The target was a DUF2441 domain-containing protein.

Target sequence: MNQLNYIKEEATVYHVVTERPMYEGQSIVFDDEHHNSVYHRVMTCKRILAGENVTGDLADFIRTDLDKWSKVTYRELSLEKVRKEEFPQYPSRMACLYTSQTLNEAKQWAKFFEEIGRNVFSIVKLKVNGSIFSGDACNCFDGVSEESVNDLKSRNYWRIARLYDNPVIETLVNGEILVDKIIEEYR

Starting minibinder: MKYKFTESEKELIEILKKIAKKKDFKSKSPFSRLIRKFLKEVEKGNGSADQSILNFLRELKYR

Modelled complex:
């Protein structure tokens, strides 16, 4: 097991709460043993692509658009492989919370989520003791089965390559996360 | 690049067009700029639309 953790400075970030409500004082952990929803979708899709007979609601959901979820799966597996090999100081995209460094950015995300029909509960201020990475979400690519193609694009993501004129910044945080304050409530 | 979109892709494109018609769309947010760029590529109609942008926007419902 590669141990990449070290003593980390506390940071303040903002998160748009979309999956289930959060409450002040809530403690959240993301690390090698605590994974997010991206991880579970990716691993389930990986098993389906390997020919396993995976059952359950998540597998059923993935099968409704397997082409899309295959592209996500190839991408995310490559991003994690390249991260482990070349950028181990950065959070895993499959064991992190997606946040913003400023409240204004979080409000832009919240507005966009509502416009595309995603439910928004709140914007929360977080105190994070962990690793942080701010990158361009537009560098997320459509993964293919050919690993070397994916790995090149994965390096571009972790290097924050300037592929687009107007980046959409996403800030990944892991480690120990405290919900410090609910800034705005939408539901 | 494909000249034709799937039904689910067409549905998202219609949502983006609706967003582009809103009073505050001209804000300088990164999302407004990305949507404008993508919709302009769709209007060209020669398969120039960056499919990865469309798939990124689709993914945001679930990430």
């Amino acid at each position: 097991m590669n141990q990449l953790n070290y003593i980390k400075e506390e940071a303040t970030v903002y998160h748009v709460v979309t999956e289930r409500p959060m409450y002040e004082g809530q403690s959240i952990v993301f690390d090698d043993e605590h994974h997010n929803s991206v991880y579970h979708r990716v691993m389930t899709c990986k098993r389906i692509l390997a020919g396993e007979n995976v059952t359950g609601d998540l597998a059923d959901f993935i099968r409704t658009d397997l082409d899309k979820w295959s592209k996500v799966t190839y991408r995310e597996l490559s991003l994690e492989k390249v991260r482990k090999e070349e950028f181990p100081q950065y959070p895993s995209r499959m064991a992190c919370l997606y946040t913003s460094q400023t409240l204004n950015e979080a409000k832009q995300w919240a507005k966009f989520f509502e416009e595309i029909g995603r439910n928004v509960f709140s914007i929360v201020k977080l105190k994070v003791n962990g690793s942080i990475f701010s990158g361009d979400a537009c560098n997320c690519f459509d993964g293919v089965s050919e690993e070397s193609v994916n790995d090149l694009k994965s390096r571009n993501y972790w290097r924050i390559a300037r592929l687009y004129d107007n980046p959409v910044i996403e800030t990944l945080v892991n480690g120990e996360i405290l919900v410090d304050k609910i800034i705005e409530e939408y539901r | 690049m494909k000249y034709k979109f799937t039904e689910s892709e067409k549905e998202l494109i219609e949502i983006l067009k609706k967003i582009a018609k809103k009073k505050d769309f001209k804000s300088k947010s990164p999302f407004s700029r990305l949507i404008r760029k993508f919709l302009k590529e769709v209007e060209k109609g020669n398969g120039s639309a960056d499919q990865s942008i469309l798939n990124f926007l689709r993914e945001l419902k679930y990430r």

All structures and binding effects here were computed, and would need experiments to confirm them.

The predicted effect of D24->E on binding was detrimental. D24, in a binder loop, formed a salt bridge with the target's K111 while sitting near the negatively charged E115. Glutamate, one carbon longer, lost the bridge but stayed close to E115, apparently keeping the repulsion without the attraction. The starting design remained the incumbent, the best design so far.

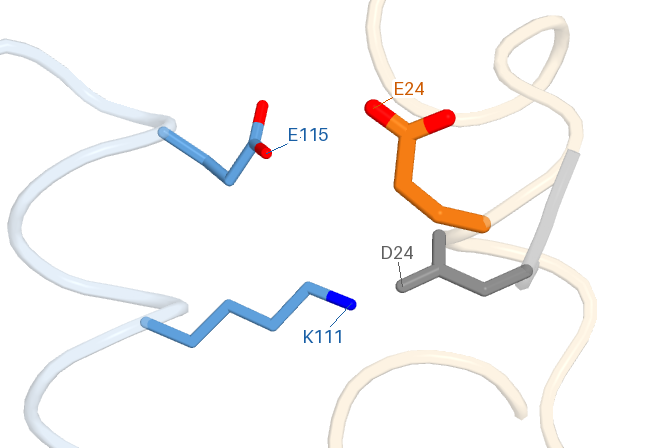
D24->E beside the target's K111 and E115, with the old side chain gray, the new one orange and target residues blue. Throughout, dashed lines are the polar contacts of just the one model drawn; the text follows the consensus of the predictions, so the two can differ.

With I19->T/Y62->N present, the binder's hold was expected to loosen greatly. I19, in helix 1, had rested against the target's E115. Y62, in helix 3, had met the target's F61 and W69 and made a backbone hydrogen bond to R41. The mutant could not be placed reliably. Trading large side chains for small polar ones may have cost buried surface, though neither mutation could be blamed alone.

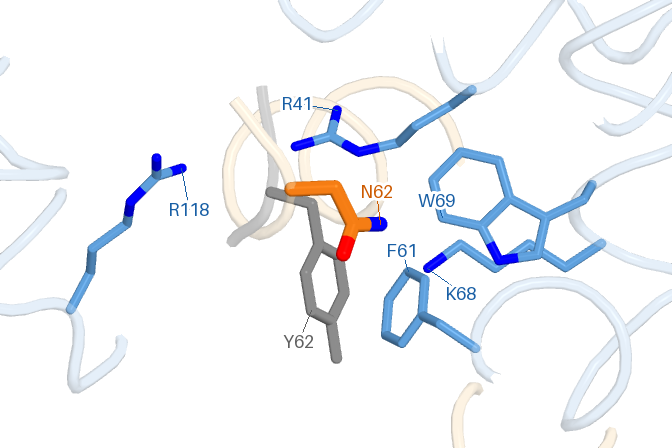
Y62->N with the target's R41, F61, K68, W69 and R118.

I53->Y was computed to be affinity-reducing. In helix 3, isoleucine had only grazed the target's Y164, whereas tyrosine lay against both Y164 and C138. Other nonpolar contacts appeared too, but the binder's R58 left the target's K68 and approached the like-charged K71, and its K61 lost a backbone hydrogen bond to R118. Those shifts may have outweighed the extra packing.

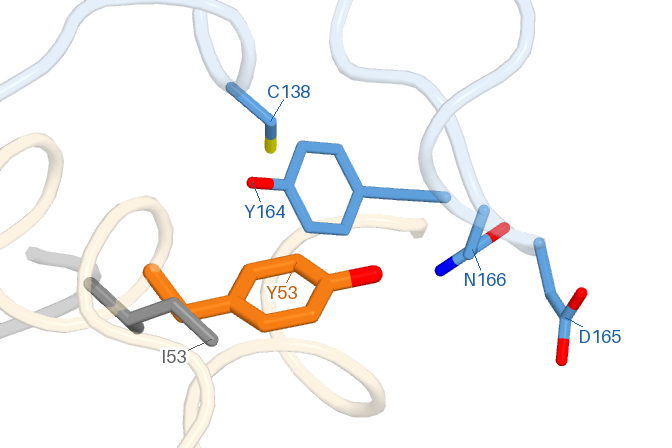
I53->Y with the target's C138, Y164, D165 and N166.

For R58->E/K61->Y, the modelled verdict was destabilizing for binding. Both positions lay in helix 3, where R58 had formed a salt bridge with the target's D65, and K61 had contacted I116 and R118. No dependable bound arrangement emerged. Facing D65 with another negative charge was a plausible cause, but the tyrosine could have contributed.

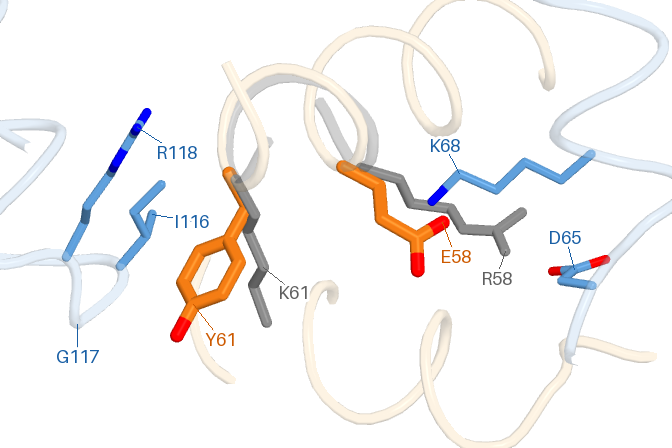
R58->E/K61->Y with the target's D65, K68, I116 and R118.

There was reason to expect that F56->W/Y62->D made binding stronger. In helix 3, F56 had touched the target's A137, and the larger tryptophan also reached W109 and C140. Aspartate at 62 kept contact with the target's F61 and exchanged the R41 and W69 interactions for a salt bridge with K68. Fuller nonpolar packing, the new charge pair or both may have helped. This mutant became the incumbent.

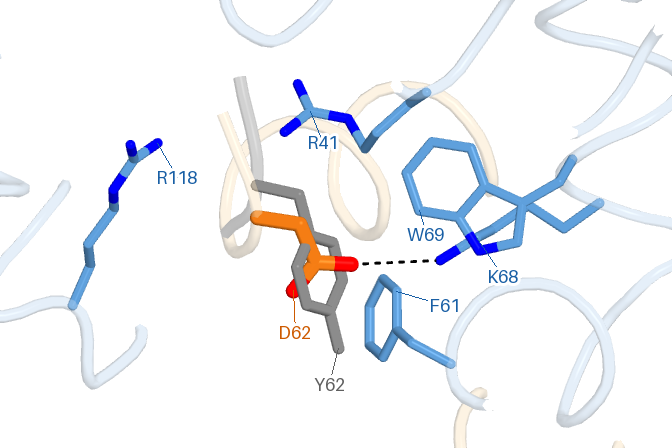
Y62->D with the target's R41, F61, K68, W69 and R118.

The computed effect of D24->S/F31->N on binding was severely detrimental. Serine removed the charge that had paired with the target's K111. Asparagine replaced a helix 2 ring that had nestled among the target's Q108, W109, F112 and V168. The mutant's placement was uncertain, and the two losses could not be separated here.

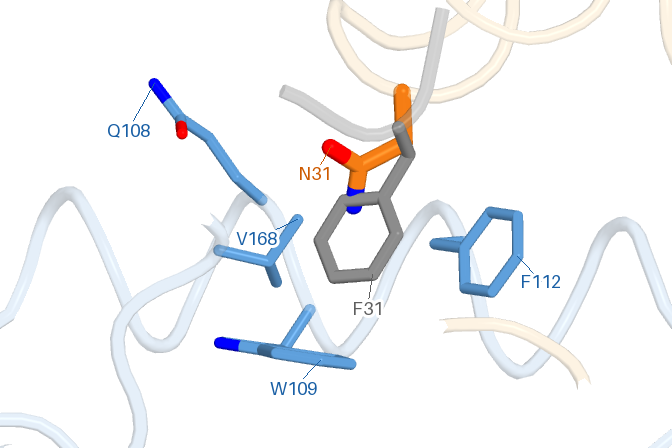
F31->N with the target's Q108, W109, F112 and V168.

Once S52->I was introduced, the predicted hold on the target loosened sharply. The binder's small serine had sat against the target's D142, while isoleucine only skimmed that residue and its neighbors. The binder also lost W56's contact with C140 and R58's salt bridge with D65, suggesting that a branched, nonpolar side chain here disturbed the seating of helix 3.

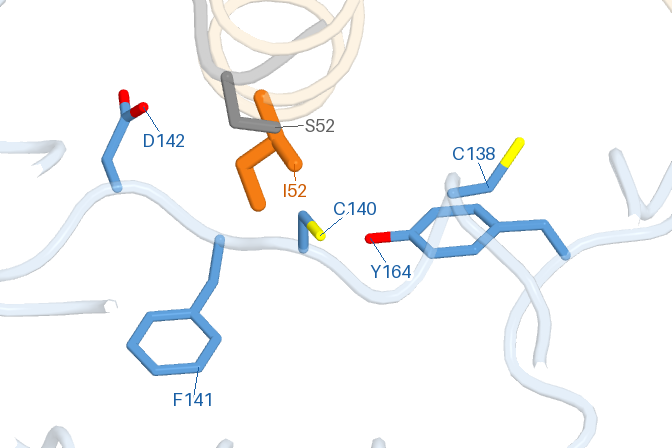
S52->I with the target's C138, C140, F141, D142 and Y164.

L34->F came out as strongly affinity-reducing in the prediction. L34, in helix 2, had leaned on the target's C138, and with phenylalanine there was no trustworthy picture of the complex. Since both side chains are hydrophobic, the trouble probably lay in the ring's size or shape.

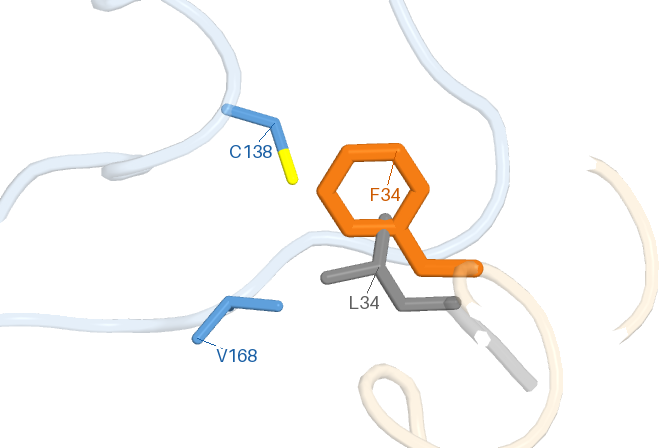
L34->F laid onto the earlier design's pose, with the target's C138 and V168.

On F31->N alone, the computed verdict was heavily destabilizing for binding. The binder again had no reliable placement, this time with D24 intact, so this mutation was enough to do the damage. A small polar amide was presumably a poor substitute for a ring set against the target's W109, F112 and V168.

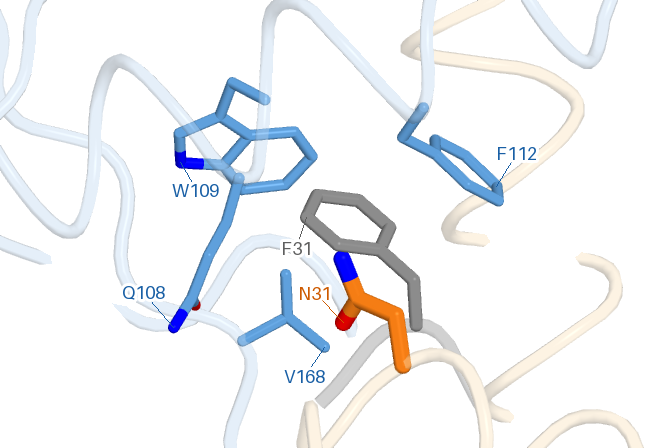
F31->N as a single mutation, with the target's Q108, W109, F112 and V168.

There were grounds to expect stronger binding from K28->N. Neither lysine nor asparagine at this binder loop position made lasting contact with the target, so the contacts did not explain the gain. The mutation joined W56 and D62 in the incumbent.

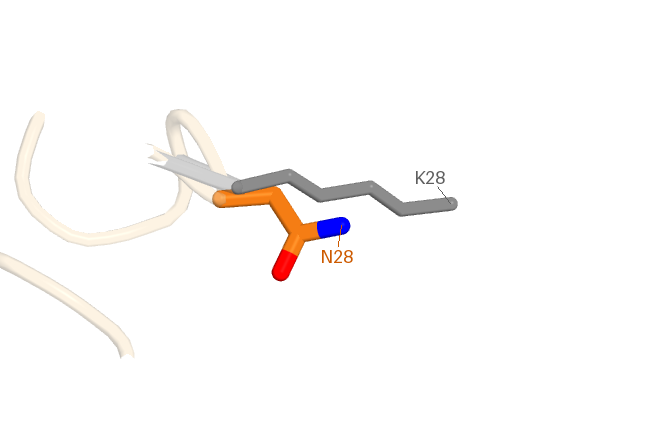
K28->N, with no target residue close enough to be drawn.

The modelled effect of L12->F on binding was favorable. Leucine in helix 1 had made no consistent contact, but phenylalanine reached the target's I116, plausibly burying more nonpolar surface. Farther away, the binder's D62 gained a backbone hydrogen bond to the target's R41, and its R63 met the target's V38 and moved clear of the like-charged R41 and R75. F12 was carried forward.

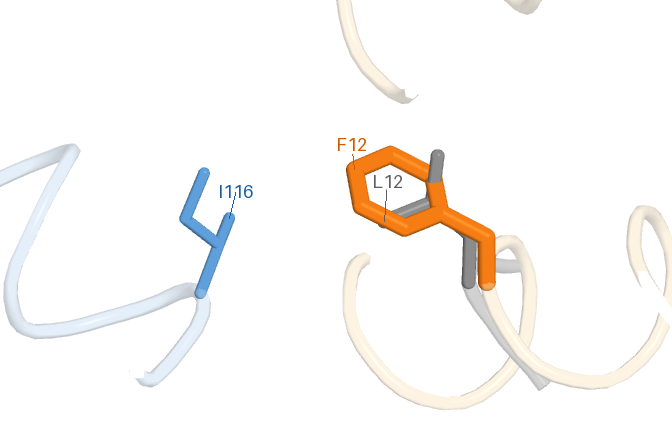
L12->F with the target's I116.

With R33->S in place, the binder's grip was predicted to stay about the same. Arginine and serine at this helix 2 position both touched the target's N166, which suggested that neither length nor positive charge mattered much there. The incumbent kept R33.

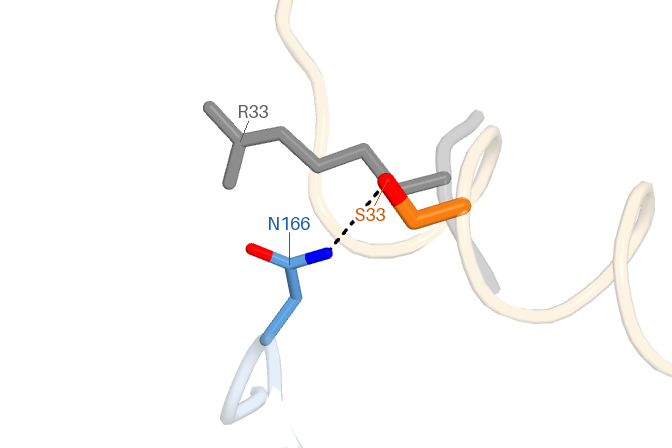
R33->S with the target's N166.

W56->L/E59->D was computed to be roughly affinity-neutral. In helix 3, leucine touched the target's C138 in place of tryptophan's W109, A137, C140 and V168. Aspartate kept the salt bridge with the target's R75, losing contact with V72 but also escaping the like-charged E76. Gains and losses may have balanced, and neither mutation was kept.

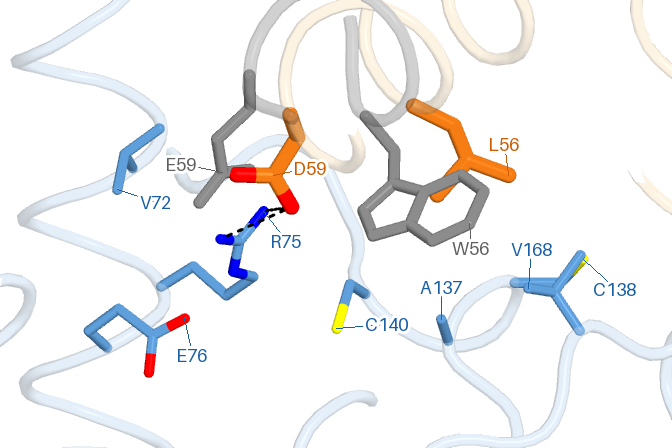
W56->L/E59->D with the target's V72, R75, E76, A137, C138, C140 and V168.

The predicted verdict on D24->A/L60->S was greatly destabilizing for binding. Alanine gave up the loop's salt bridge with the target's K111. In helix 3, serine retained L60's contact with the target's F112 and its backbone hydrogen bond to R118, but no longer reached W109. Either the missing charge pair or the thinner hydrophobic cover could have been responsible, or both.

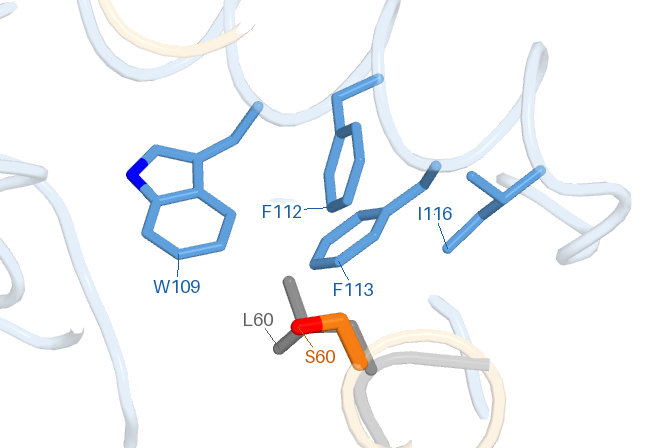
L60->S with the target's W109, F112, F113 and I116.

There was reason to expect much weaker binding from P30->I/L57->Y. In helix 2, isoleucine traded proline's contact with the target's V168 for packing and a backbone hydrogen bond at Q108. In helix 3, tyrosine met the target's F112, as leucine had. Despite new contacts elsewhere, including a salt bridge from the binder's K22 to E115, its S29 and D62 parted from the target's Q108 and F61, respectively. The binder may have shifted into a poorer fit, though the contacts gave no clear cause.

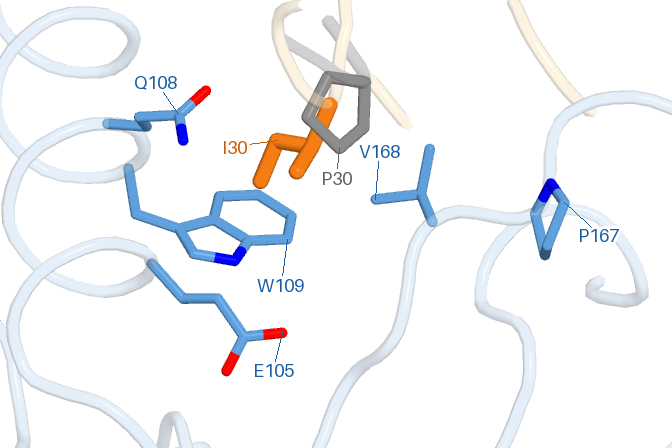
P30->I with the target's E105, Q108, W109, P167 and V168.

The computed effect of W56->L alone on binding was about neutral. Leucine lay against the target's A137 and C138, giving up W109, C140 and V168, and the binder's D50 lost its hydrogen bond to Y164. A smaller hydrophobic side chain seemed sufficient here, a warning against crediting tryptophan alone for the earlier gain from F56->W/Y62->D. The incumbent kept W56.

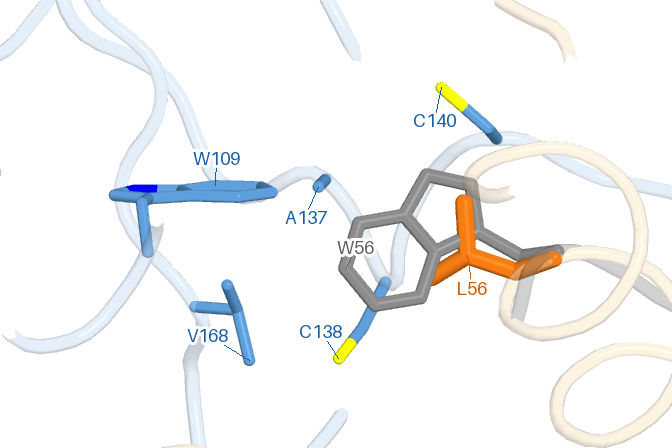
W56->L with the target's W109, A137, C138, C140 and V168.

The best design overall carried L12->F/K28->N/F56->W/Y62->D. It was predicted to bind far better than the start, with a confidently modelled interface.

Final sequence: MKYKFTESEKEFIEILKKIAKKKDFKSNSPFSRLIRKFLKEVEKGNGSADQSILNWLRELKDR

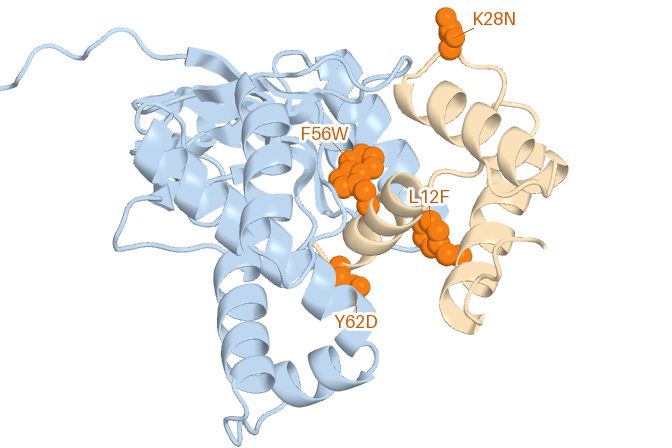
The final complex, with the target pale blue, the binder pale orange and the side chains that differ from the start as orange spheres.

Overall, the predictions favored a binder that covered the target's W109, F112, I116 and V168 with nonpolar side chains. The clearest evidence was for phenylalanine at binder positions 31 and 12, while P30, L57 and L60 were tested only in double mutants. Near the target's C138 and D142, fit seemed to matter more than bulk: leucine suited position 34, serine 52 and isoleucine 53, and position 56 accepted tryptophan or leucine.

Around that core, the favored design paired opposite charges, with binder D24 facing target K111, R58 facing D65, an acid at 59 facing R75, and D62 facing K68. Asparagine was preferred at 28 for reasons unseen, and position 33 tolerated serine. The changes to avoid were lengthening D24, enlarging positions 34, 52 or 53, putting a small polar residue at 31 and, less certainly, doing the same at 60 or reversing the charge at 58.